# Binder changes against an aminotransferase large-domain protein

The target is the aminotransferase class I/class II large domain-containing protein from Flavobacteriaceae.

Target sequence: MKDDTFVSNCYLLNKNIRKYTISELKKLNCECISSNTNFIYFSLSNYKKHYFKQLENNNIEGVRIYEEQGKWTRITVGKMDEMKKFIKAIE

Starting binder: SSEEKLKQVILVMAEFSAESVKNMSDSEARRRARRLLRVIKKNLGDRVDISSLEDFVKKYGAKAFLNLVVLEGPEGIMSQKWKKNPEKYLSLQ

Here is the predicted structure of the unmutated complex.
């Protein structure tokens, strides 16, 4: 009984962090693909700055997986504070 | 376009996480791996060694292939870095 509540609360927390991150990426002109997983795939095609340089300049290491193939990359959804740090680095 | 083809592969890859693959039955994993291989071949067949991926599935199983996809994403599939330590994908826990 209580296990279902705990699992549901973890699911909702992760969903809220995903929703926040997607909303912020869209403000930065990044199209997003996501599901009920811990990944967000997003496009850098209309992103205005140099993505990799922004991460490097803000010492973002080991917090996420960076992949660039035809302007698509992804990030692992972590804790809210981690996602806020990521967004601040690329805004 | 090349970016649209990559997007089609990403739409399928986005269905998977380490947890979802771990909880998947072997039968479901085989079905999902076959579908994903078809999508990769159709959209990225000129950039990816499909027969090596098929050989990987035969040798290490469908779940290992889905773990490879989860860990490496599209870039890792195309770079073939997964060949250096293929046993890594038998368990991602």
């Amino acid at each position: 009984m209580k296990d279902d509540t705990f699992v549901s609360n973890c699911y909702l927390l992760n969903k809220n962090i995903r929703k926040y991150t997607i909303s912020e990426l869209k403000k930065l002109n990044c199209e997003c693909i996501s599901s009920n997983t811990n990944f967000i795939y997003f496009s850098l095609s209309n992103y205005k700055k140099h993505y990799f340089k922004q991460l490097e300049n803000n010492n973002i290491e080991g917090v996420r997986i960076y992949e660039e193939q035809g302007k698509w990359t992804r990030i692992t959804v972590g804790k809210m504070d981690e996602m806020k740090k990521f967004i601040k680095a690329i805004e | 376009s090349s970016e649209e083809k990559l997007k089609q592969v990403i739409l399928v890859m986005a269905e998977f996480s380490a947890e979802s693959v771990k909880n998947m039955s072997d039968s479901e994993a085989r079905r999902r791996a076959r579908r994903l291989l078809r999508v990769i071949k159709k959209n990225l067949g000129d950039r990816v060694d499909i027969s090596s991926l098929e050989d990987f599935v035969k040798k290490y199983g469908a779940k290992a292939f889905l773990n490879l996809v989860v860990l490496e994403g599209p870039e890792g599939i195309m770079s073939q870095k997964w060949k250096k330590n293929p046993e890594k994908y038998l368990s991602l826990q």

The structures and binding effects on this page all come from computation on modelled complexes; none has been measured.

## 1. Val70Thr and Glu75Arg

Both changes sit late in the binder. Val70, in helix 5, packs against target Phe39, and its backbone hydrogen-bonds to target Arg74. Glu75, in helix 6, rests against target Glu67, another acid.

With Val70Thr and Glu75Arg, the binder is expected to bind less tightly. The start remains the running best.

The model no longer places either new side chain with confidence. Threonine is more polar than valine and may suit Phe39 less well, but the two changes come together and cannot be told apart.

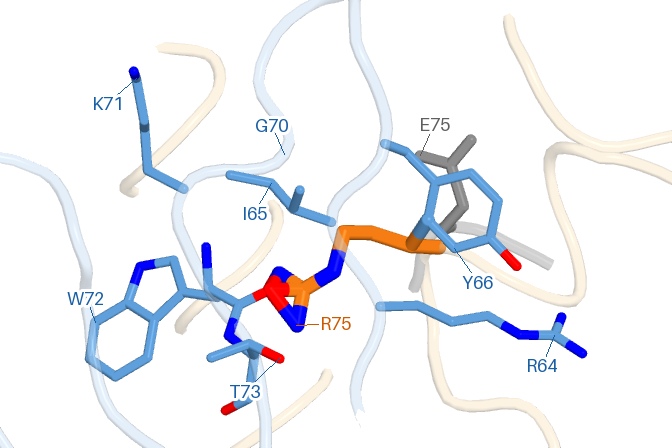
Glu75Arg near target residues Arg64 to Thr73, with the old side chain in gray, the new one in orange and the target's residues in blue. Here and below, any dashes link polar atoms that lie close in one sampled model; the text goes by what most predictions agree on, which may be fewer bonds.

## 2. Leu6Glu

Leu6 is in helix 1 of the binder, where it packs against target Gly70 and Trp72.

Looked at Leu6Glu today. Predicted call: enhances binding. The change is carried forward, and the new running best has Glu6.

Glu6 still packs against Gly70 and Trp72, and its side chain now hydrogen-bonds to the backbone of target Lys71 and Trp72. The likely gain is polar: glutamate can form hydrogen bonds that leucine cannot. In the new model, binder Glu72 also forms a salt bridge with target Arg64, and Glu75 moves from Glu67 to Tyr66.

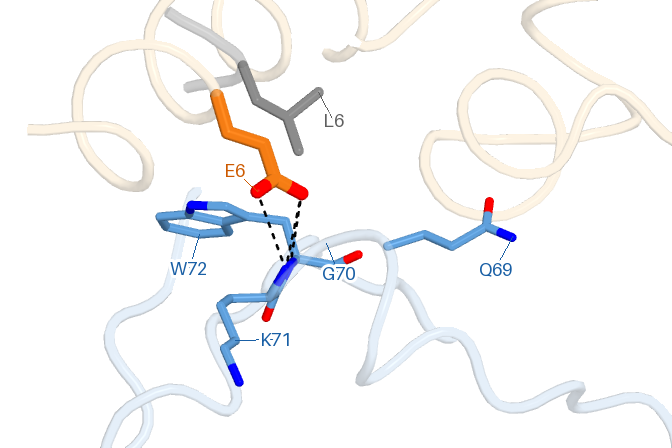
Leu6Glu beside target residues Gln69, Gly70, Lys71 and Trp72.

## 3. Leu11Ile, Pro74Val and Glu75Arg

Leu11, in helix 1, packs against target Ile33. Pro74, in helix 6, packs against target Tyr41, Trp72 and Thr73. Its neighbor Glu75 packs against target Tyr66 and Thr73 and hydrogen-bonds to Thr73.

Leu11Ile, Pro74Val and Glu75Arg vs. the running best (predicted binding): advantage to the running best, which is kept.

The whole pose shifts. Ile11 only grazes Ile33, Val74 has no lasting contact with the target, and Arg75 now lies against target Glu67 and Glu68. Those acids should welcome a positive charge, yet this does not appear to make up for the contacts lost. The three changes cannot be separated.

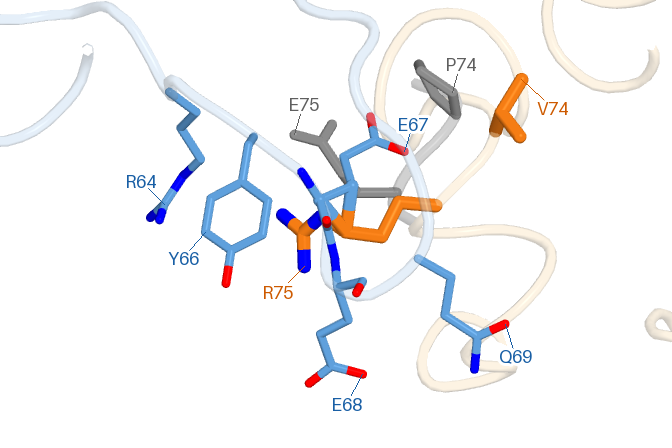
Pro74Val and Glu75Arg near target residues Arg64 and Tyr66 to Gln69, with the old binder laid onto the new pose.

## 4. Lys7Arg and Phe16Trp

Lys7, in helix 1, forms a salt bridge with target Glu31 and packs against target Ile33 and Trp72. Phe16, in the loop that follows, makes only slight contact with target Thr37 and Phe39.

Lys7Arg with Phe16Trp is likely a setback. The running best keeps Lys7 and Phe16.

Arg7 holds the salt bridge and the packing against Trp72 but loses Ile33, while Trp16 has only a light touch on Thr37. Keeping the positive charge is evidently not enough to rescue the pair, and the lost packing on Ile33 may be part of the reason.

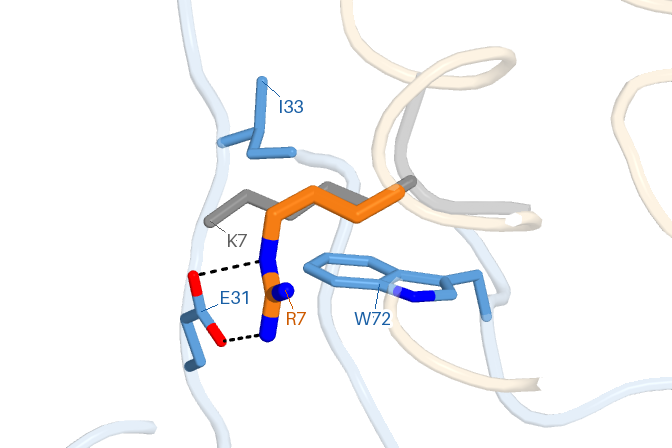
Lys7Arg beside target residues Glu31, Ile33 and Trp72.

## 5. Glu6Leu, Lys7Leu and Lys81Met

This trial returns position 6 to leucine and changes two lysines. Glu6 packs against target Gly70 and Trp72 and hydrogen-bonds to the backbone of Lys71 and Trp72. Lys7 pairs with target Glu31 and packs against Ile33 and Trp72. Lys81, in a loop, just reaches target Tyr66.

Glu6Leu, Lys7Leu and Lys81Met vs. the running best: much weaker, by prediction. None of the three is kept.

The model finds no reliable position for any of the new side chains. Leucine can replace neither the hydrogen bonds of Glu6 nor the charge of Lys7, which is a plausible cause, though the trial does not say which change costs most.

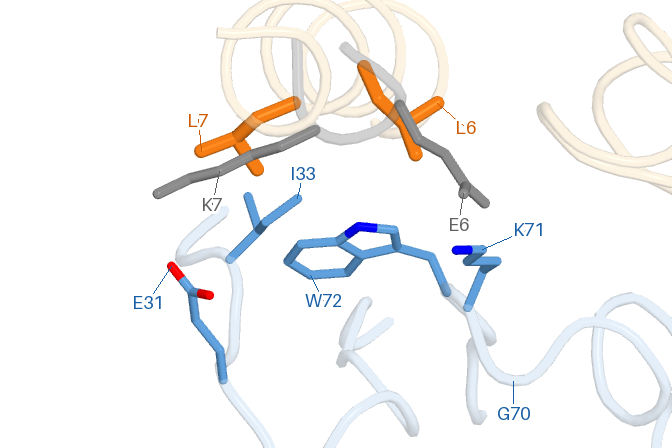
Glu6Leu and Lys7Leu near target residues Glu31, Ile33, Gly70, Lys71 and Trp72.

## 6. Glu72Asp

Binder Glu72, in helix 5, forms a salt bridge with target Arg64.

With Glu72Asp, the binder is expected to bind about as tightly. The running best is unchanged and keeps Glu72.

Asp72 loses the salt bridge and merely brushes target Arg74. Aspartate is one carbon shorter but still negative, so it may remain acceptable near these two arginines without a direct pairing.

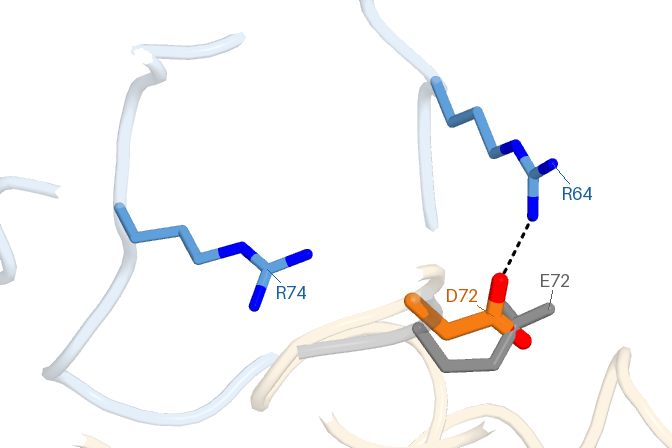
Glu72Asp beside target residues Arg64 and Arg74.

## 7. Glu75Ile

Glu75 packs against target Tyr66 and Thr73 and hydrogen-bonds to Thr73. Here it changes alone.

Looked at Glu75Ile today. Predicted call: reduces binding. Glu75 stays in the running best.

Ile75 packs against the same two residues, but the hydrogen bond is gone. Since the packing survives, the loss of that polar contact is the likeliest explanation.

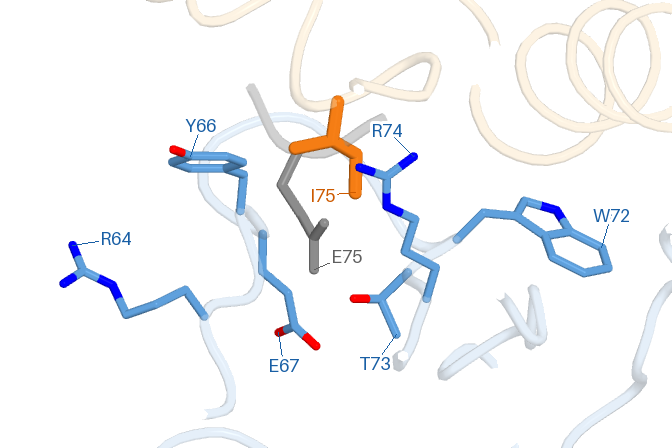
Glu75Ile among target residues Arg64, Tyr66, Glu67, Trp72, Thr73 and Arg74.

## 8. Lys7Val, Ser17Thr and Glu75Val

Lys7 has its salt bridge with target Glu31 and its packing on Ile33 and Trp72. Ser17, in the loop after helix 1, packs against target Thr37. Glu75 packs against Tyr66 and Thr73, with a hydrogen bond to Thr73.

Lys7Val, Ser17Thr and Glu75Val vs. the running best (predicted binding): large advantage to the running best, which carries on.

No confident placement emerges for the three new residues. Two charged side chains become greasy at once, which probably hurts, but the share of each change is unknown.

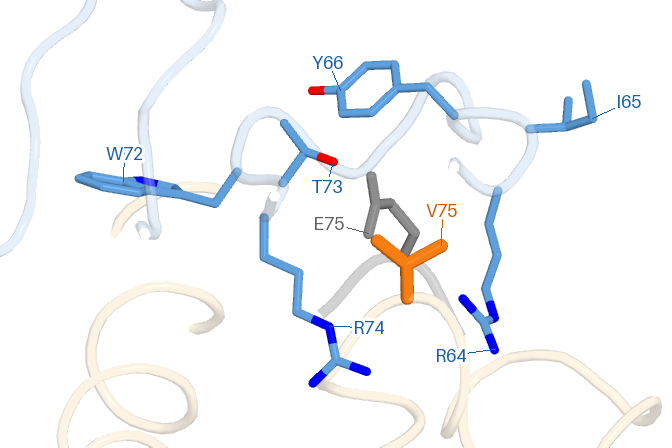
Glu75Val near target residues Arg64, Ile65, Tyr66, Trp72, Thr73 and Arg74.

## 9. Glu72Phe

This is a second change at binder position 72, where Glu72 forms its salt bridge with target Arg64.

Glu72Phe is likely a setback. The running best keeps Glu72.

Phe72, like Asp72 before it, loses the salt bridge and only skims target Arg74. The difference may be charge: aspartate keeps the negative charge near the arginines, and phenylalanine does not.

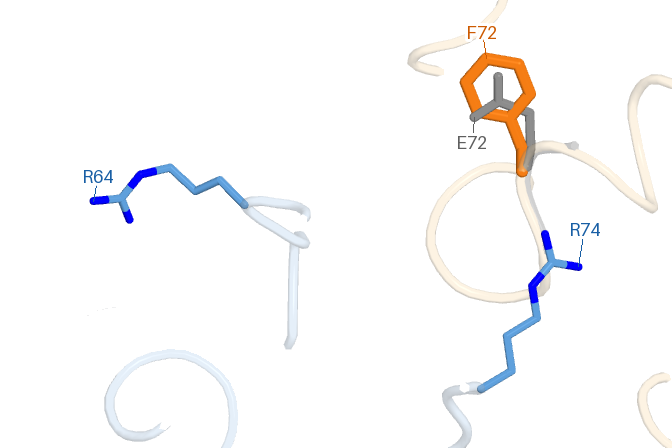
Glu72Phe beside target residues Arg64 and Arg74.

## 10. Lys7Leu

Lys7Leu now stands alone. The lysine it replaces pairs with target Glu31 and packs against Ile33 and Trp72.

Lys7Leu vs. the running best: much weaker, by prediction. Lys7 is retained.

The model gives Leu7 no dependable position. Leucine is greasy enough for Ile33 and Trp72 but cannot answer the negative charge of Glu31, so the missing charge is the likely problem.

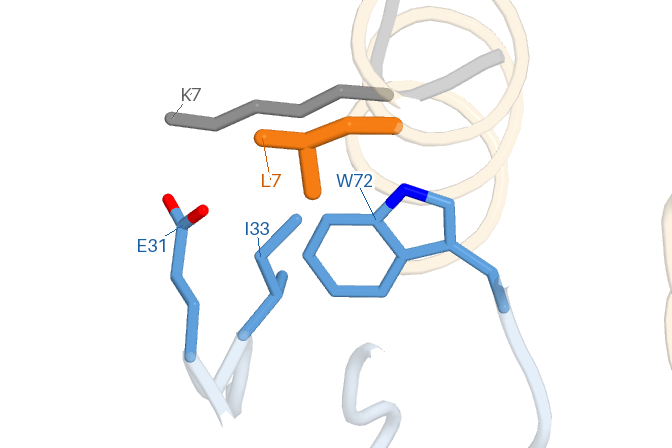
Lys7Leu near target residues Glu31, Ile33 and Trp72, with the variant laid onto the earlier design's pose.

## 11. Glu3Thr

Glu3, near the start of helix 1, hydrogen-bonds to target Ser43 and Ser45, but it also lies close to target Glu31, a like charge.

With Glu3Thr, the binder is expected to bind about as tightly. The running best keeps Glu3.

Thr3 holds the hydrogen bond to Ser45, loses the one to Ser43, and gains a bond from its backbone to target Trp72. Removing the like charge near Glu31 may offset the lost contact.

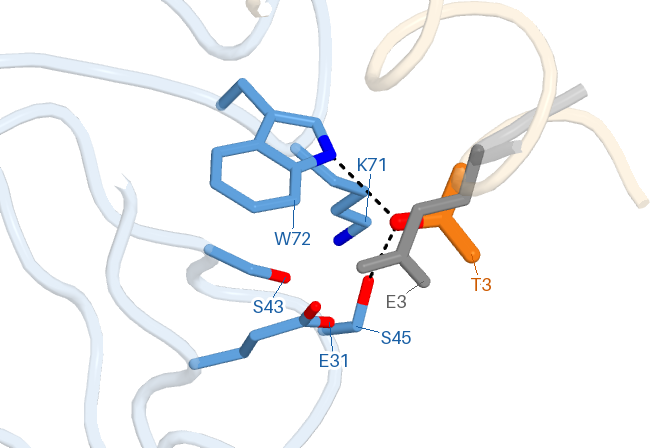
Glu3Thr beside target residues Glu31, Ser43, Ser45, Lys71 and Trp72.

## 12. Leu11Lys and Glu75Arg

Leu11 packs against target Ile33. Glu75 packs against target Tyr66 and Thr73 and hydrogen-bonds to Thr73.

Looked at Leu11Lys with Glu75Arg today. Predicted call: reduces binding. Neither change is kept.

Lys11 hardly meets Ile33. Arg75 packs against Ile65 and Thr73, and its side chain hydrogen-bonds to the backbone of Tyr66 and Gly70, so it is far from idle. A charged lysine is a poor match for greasy Ile33, which may contribute, but the two effects are not separated.

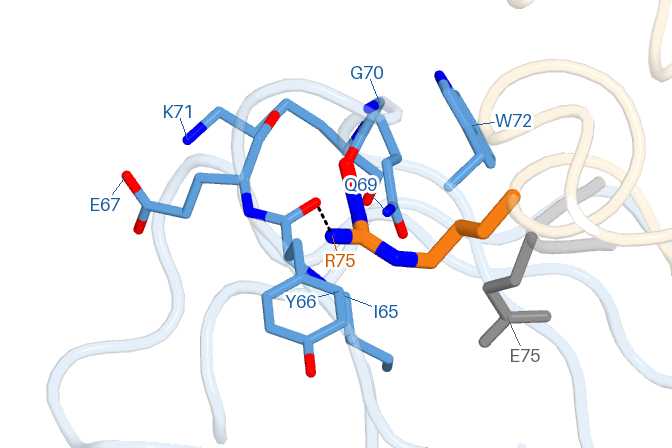
Glu75Arg among target residues Ile65, Tyr66, Glu67, Gln69, Gly70, Lys71 and Trp72.

## 13. Ser27Glu and Gln80Gly

Ser27, in helix 3, and Gln80, in a loop, have no lasting contact with the target.

Ser27Glu and Gln80Gly vs. the running best (predicted binding): advantage to the variant. Both changes are carried forward in the new running best.

Glu27 and Gly80 do not settle against the target either. The contacts therefore do not explain the gain, nor show which change matters.

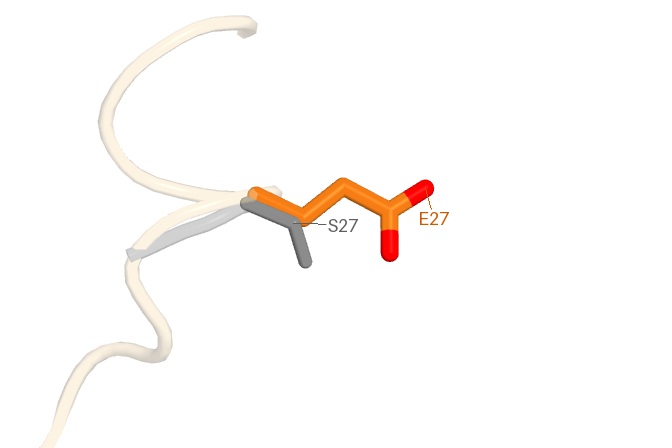
Ser27Glu, with no target residue close enough to be drawn.

## 14. Ile10Leu and Glu15Met

Ile10, in helix 1, packs against target Ile33, Tyr41 and Trp72. Glu15, further along the helix, touches target Thr37 only lightly.

Ile10Leu with Glu15Met is likely a large setback. The running best keeps Ile10 and Glu15.

Neither new side chain has a trustworthy position. Leucine is as greasy as isoleucine but differently shaped, so fit at position 10 may matter; Glu15Met could equally be involved.

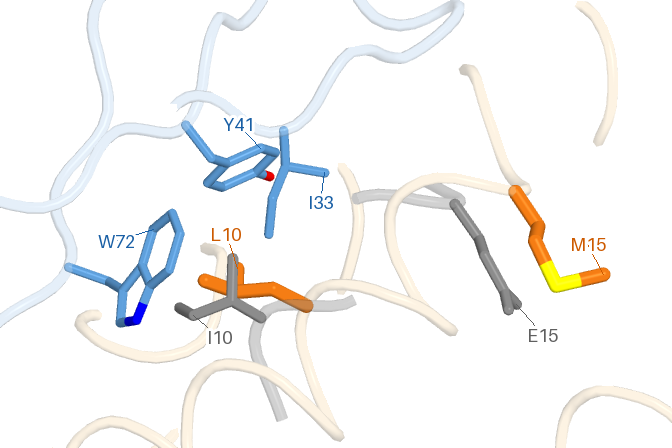
Ile10Leu and Glu15Met near target residues Ile33, Tyr41 and Trp72.

## 15. Gly73Ser

Gly73, in the loop between helices 5 and 6, makes slight contact with target Arg74.

Gly73Ser vs. the running best: weaker, by prediction. Gly73 stays.

Ser73 makes the same slight contact. Around it, some backbone hydrogen bonds to Arg74 appear, while the Glu72 salt bridge with Arg64 disappears. This mix of gains and losses does not clearly explain the result.

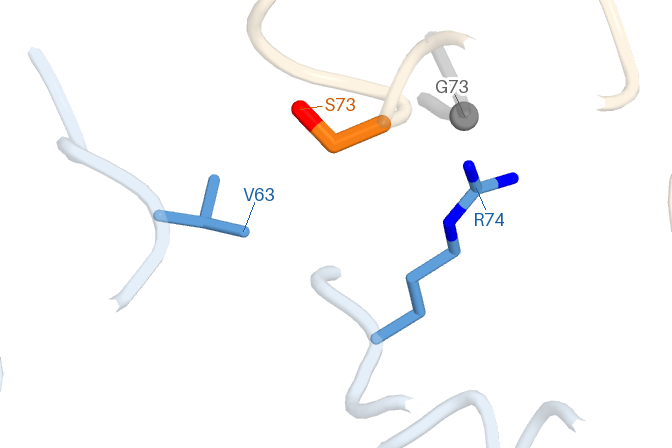
Gly73Ser near target residues Val63 and Arg74, with the old binder laid onto the new pose.

## 16. Glu3Asp, Leu68Phe and Lys81Glu

Glu3 hydrogen-bonds to target Ser43 and Ser45, and its backbone to Trp72, with the like charge of target Glu31 nearby. Leu68, in helix 5, and Lys81, in a loop, have no steady contact with the target.

With Glu3Asp, Leu68Phe and Lys81Glu, the binder is expected to bind more tightly. All three are carried forward in the new running best.

Asp3 keeps these hydrogen bonds, adds one from its side chain to Trp72, and is no longer listed close to Glu31. Glu81 forms a salt bridge with target Arg64 and packs against Tyr66, a sensible pairing of opposite charges. Phe68 still does not touch the target. The gain belongs to the set.

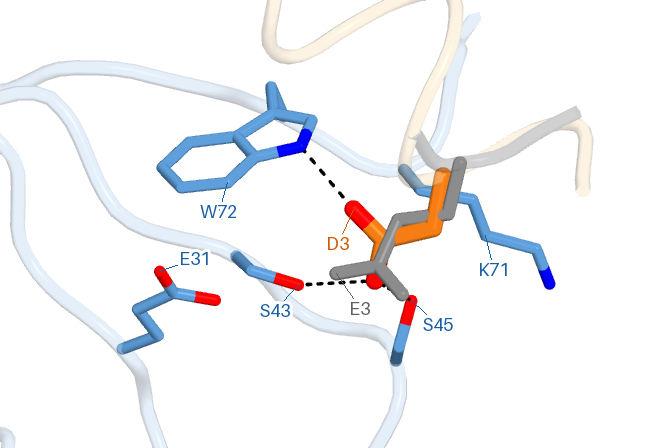
Glu3Asp beside target residues Glu31, Ser43, Ser45, Lys71 and Trp72.

## 17. Glu75Pro

Glu75 again changes alone, from its packing on target Tyr66 and Thr73 and its hydrogen bond to Thr73.

Looked at Glu75Pro today. Predicted call: sharply reduces binding. Glu75 stays.

Pro75 packs only against target Glu67. Proline's side chain cannot hydrogen-bond, and here, unlike with isoleucine, the packing on Tyr66 and Thr73 goes too, which may be why the predicted loss is larger.

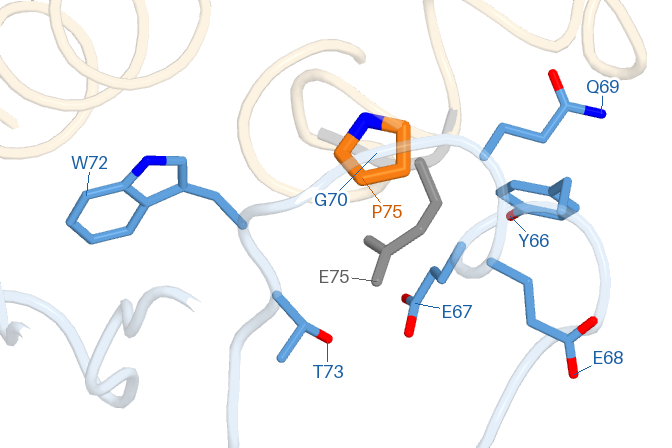
Glu75Pro among target residues Tyr66 to Gly70, Trp72 and Thr73.

## 18. Lys7Ala and Glu75Asp

Lys7 still pairs with target Glu31 and packs against Ile33 and Trp72, and Glu75 still packs against Tyr66 and Thr73 and hydrogen-bonds to Thr73.

Lys7Ala and Glu75Asp vs. the running best (predicted binding): large advantage to the running best, which is kept.

The model places neither Ala7 nor Asp75 with confidence. Alanine removes both the charge and most of the bulk of Lys7, a likely cost, though the part played by Asp75 is unknown.

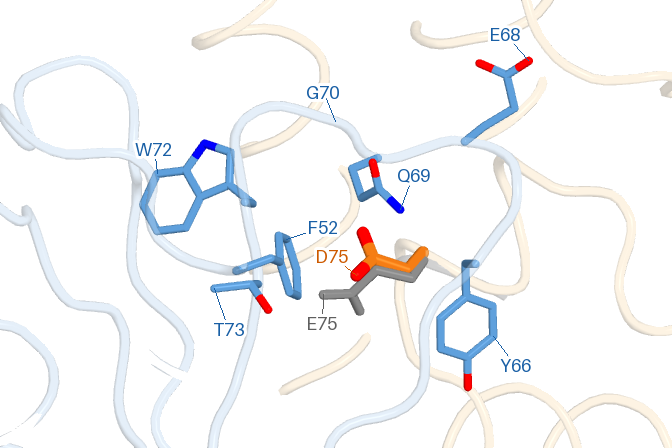
Glu75Asp near target residues Phe52, Tyr66, Glu68, Gln69, Gly70, Trp72 and Thr73, with the variant laid onto the earlier design's pose.

## The overall best

The best design is the one from trial 16. It combines Glu3Asp, Leu6Glu, Ser27Glu, Leu68Phe, Gln80Gly and Lys81Glu, and is predicted to bind far better than the start.

Final binder: SSDEKEKQVILVMAEFSAESVKNMSDEEARRRARRLLRVIKKNLGDRVDISSLEDFVKKYGAKAFLNFVVLEGPEGIMSGEWKKNPEKYLSLQ

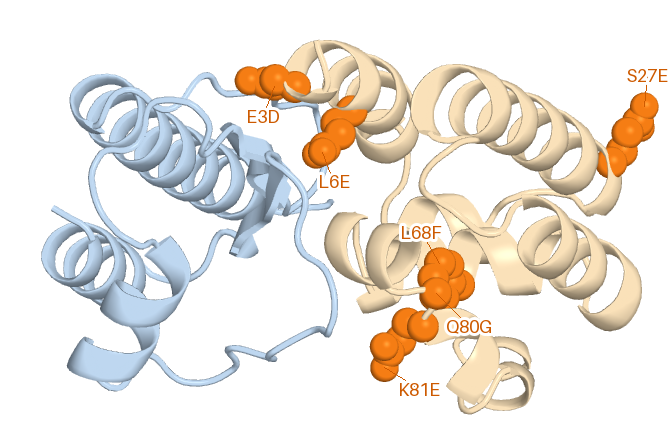
The whole final complex, with the target in pale blue, the binder in pale orange and the side chains that differ from the start as orange spheres.

## What this target wants from a binder

The predictions favor a first helix that mixes charged, polar and greasy side chains. Position 7 wants lysine, which pairs with target Glu31 and packs against Ile33 and Trp72: leucine alone is predicted to be much worse, and arginine, valine and alanine all fall short in combinations. Position 6 favors glutamate, which reaches the backbone of Lys71 and Trp72. Position 3 wants a small or acidic side chain that can hydrogen-bond near Ser43 and Ser45; threonine is tolerated, and aspartate is part of a winning set. Ile10 and Leu11 supply the greasy packing around Ile33, and every change tried there loses, though always alongside another.

At the other end of the interface, position 75 favors glutamate, which bonds to Thr73. Isoleucine and proline lose on their own, and arginine, valine and aspartate lose in company. Near target Arg64, acids look sensible: aspartate is tolerated at position 72 where phenylalanine is not, and Glu81 arrives with a predicted gain it shares with two other changes. Gly73 is best left alone.

What to avoid, then, is trading Lys7 or Glu75 for a greasy side chain merely because there is packing nearby. Contacts are also not the whole story: Ser27Glu and Gln80Gly help as a pair without touching the target, for reasons the model does not show.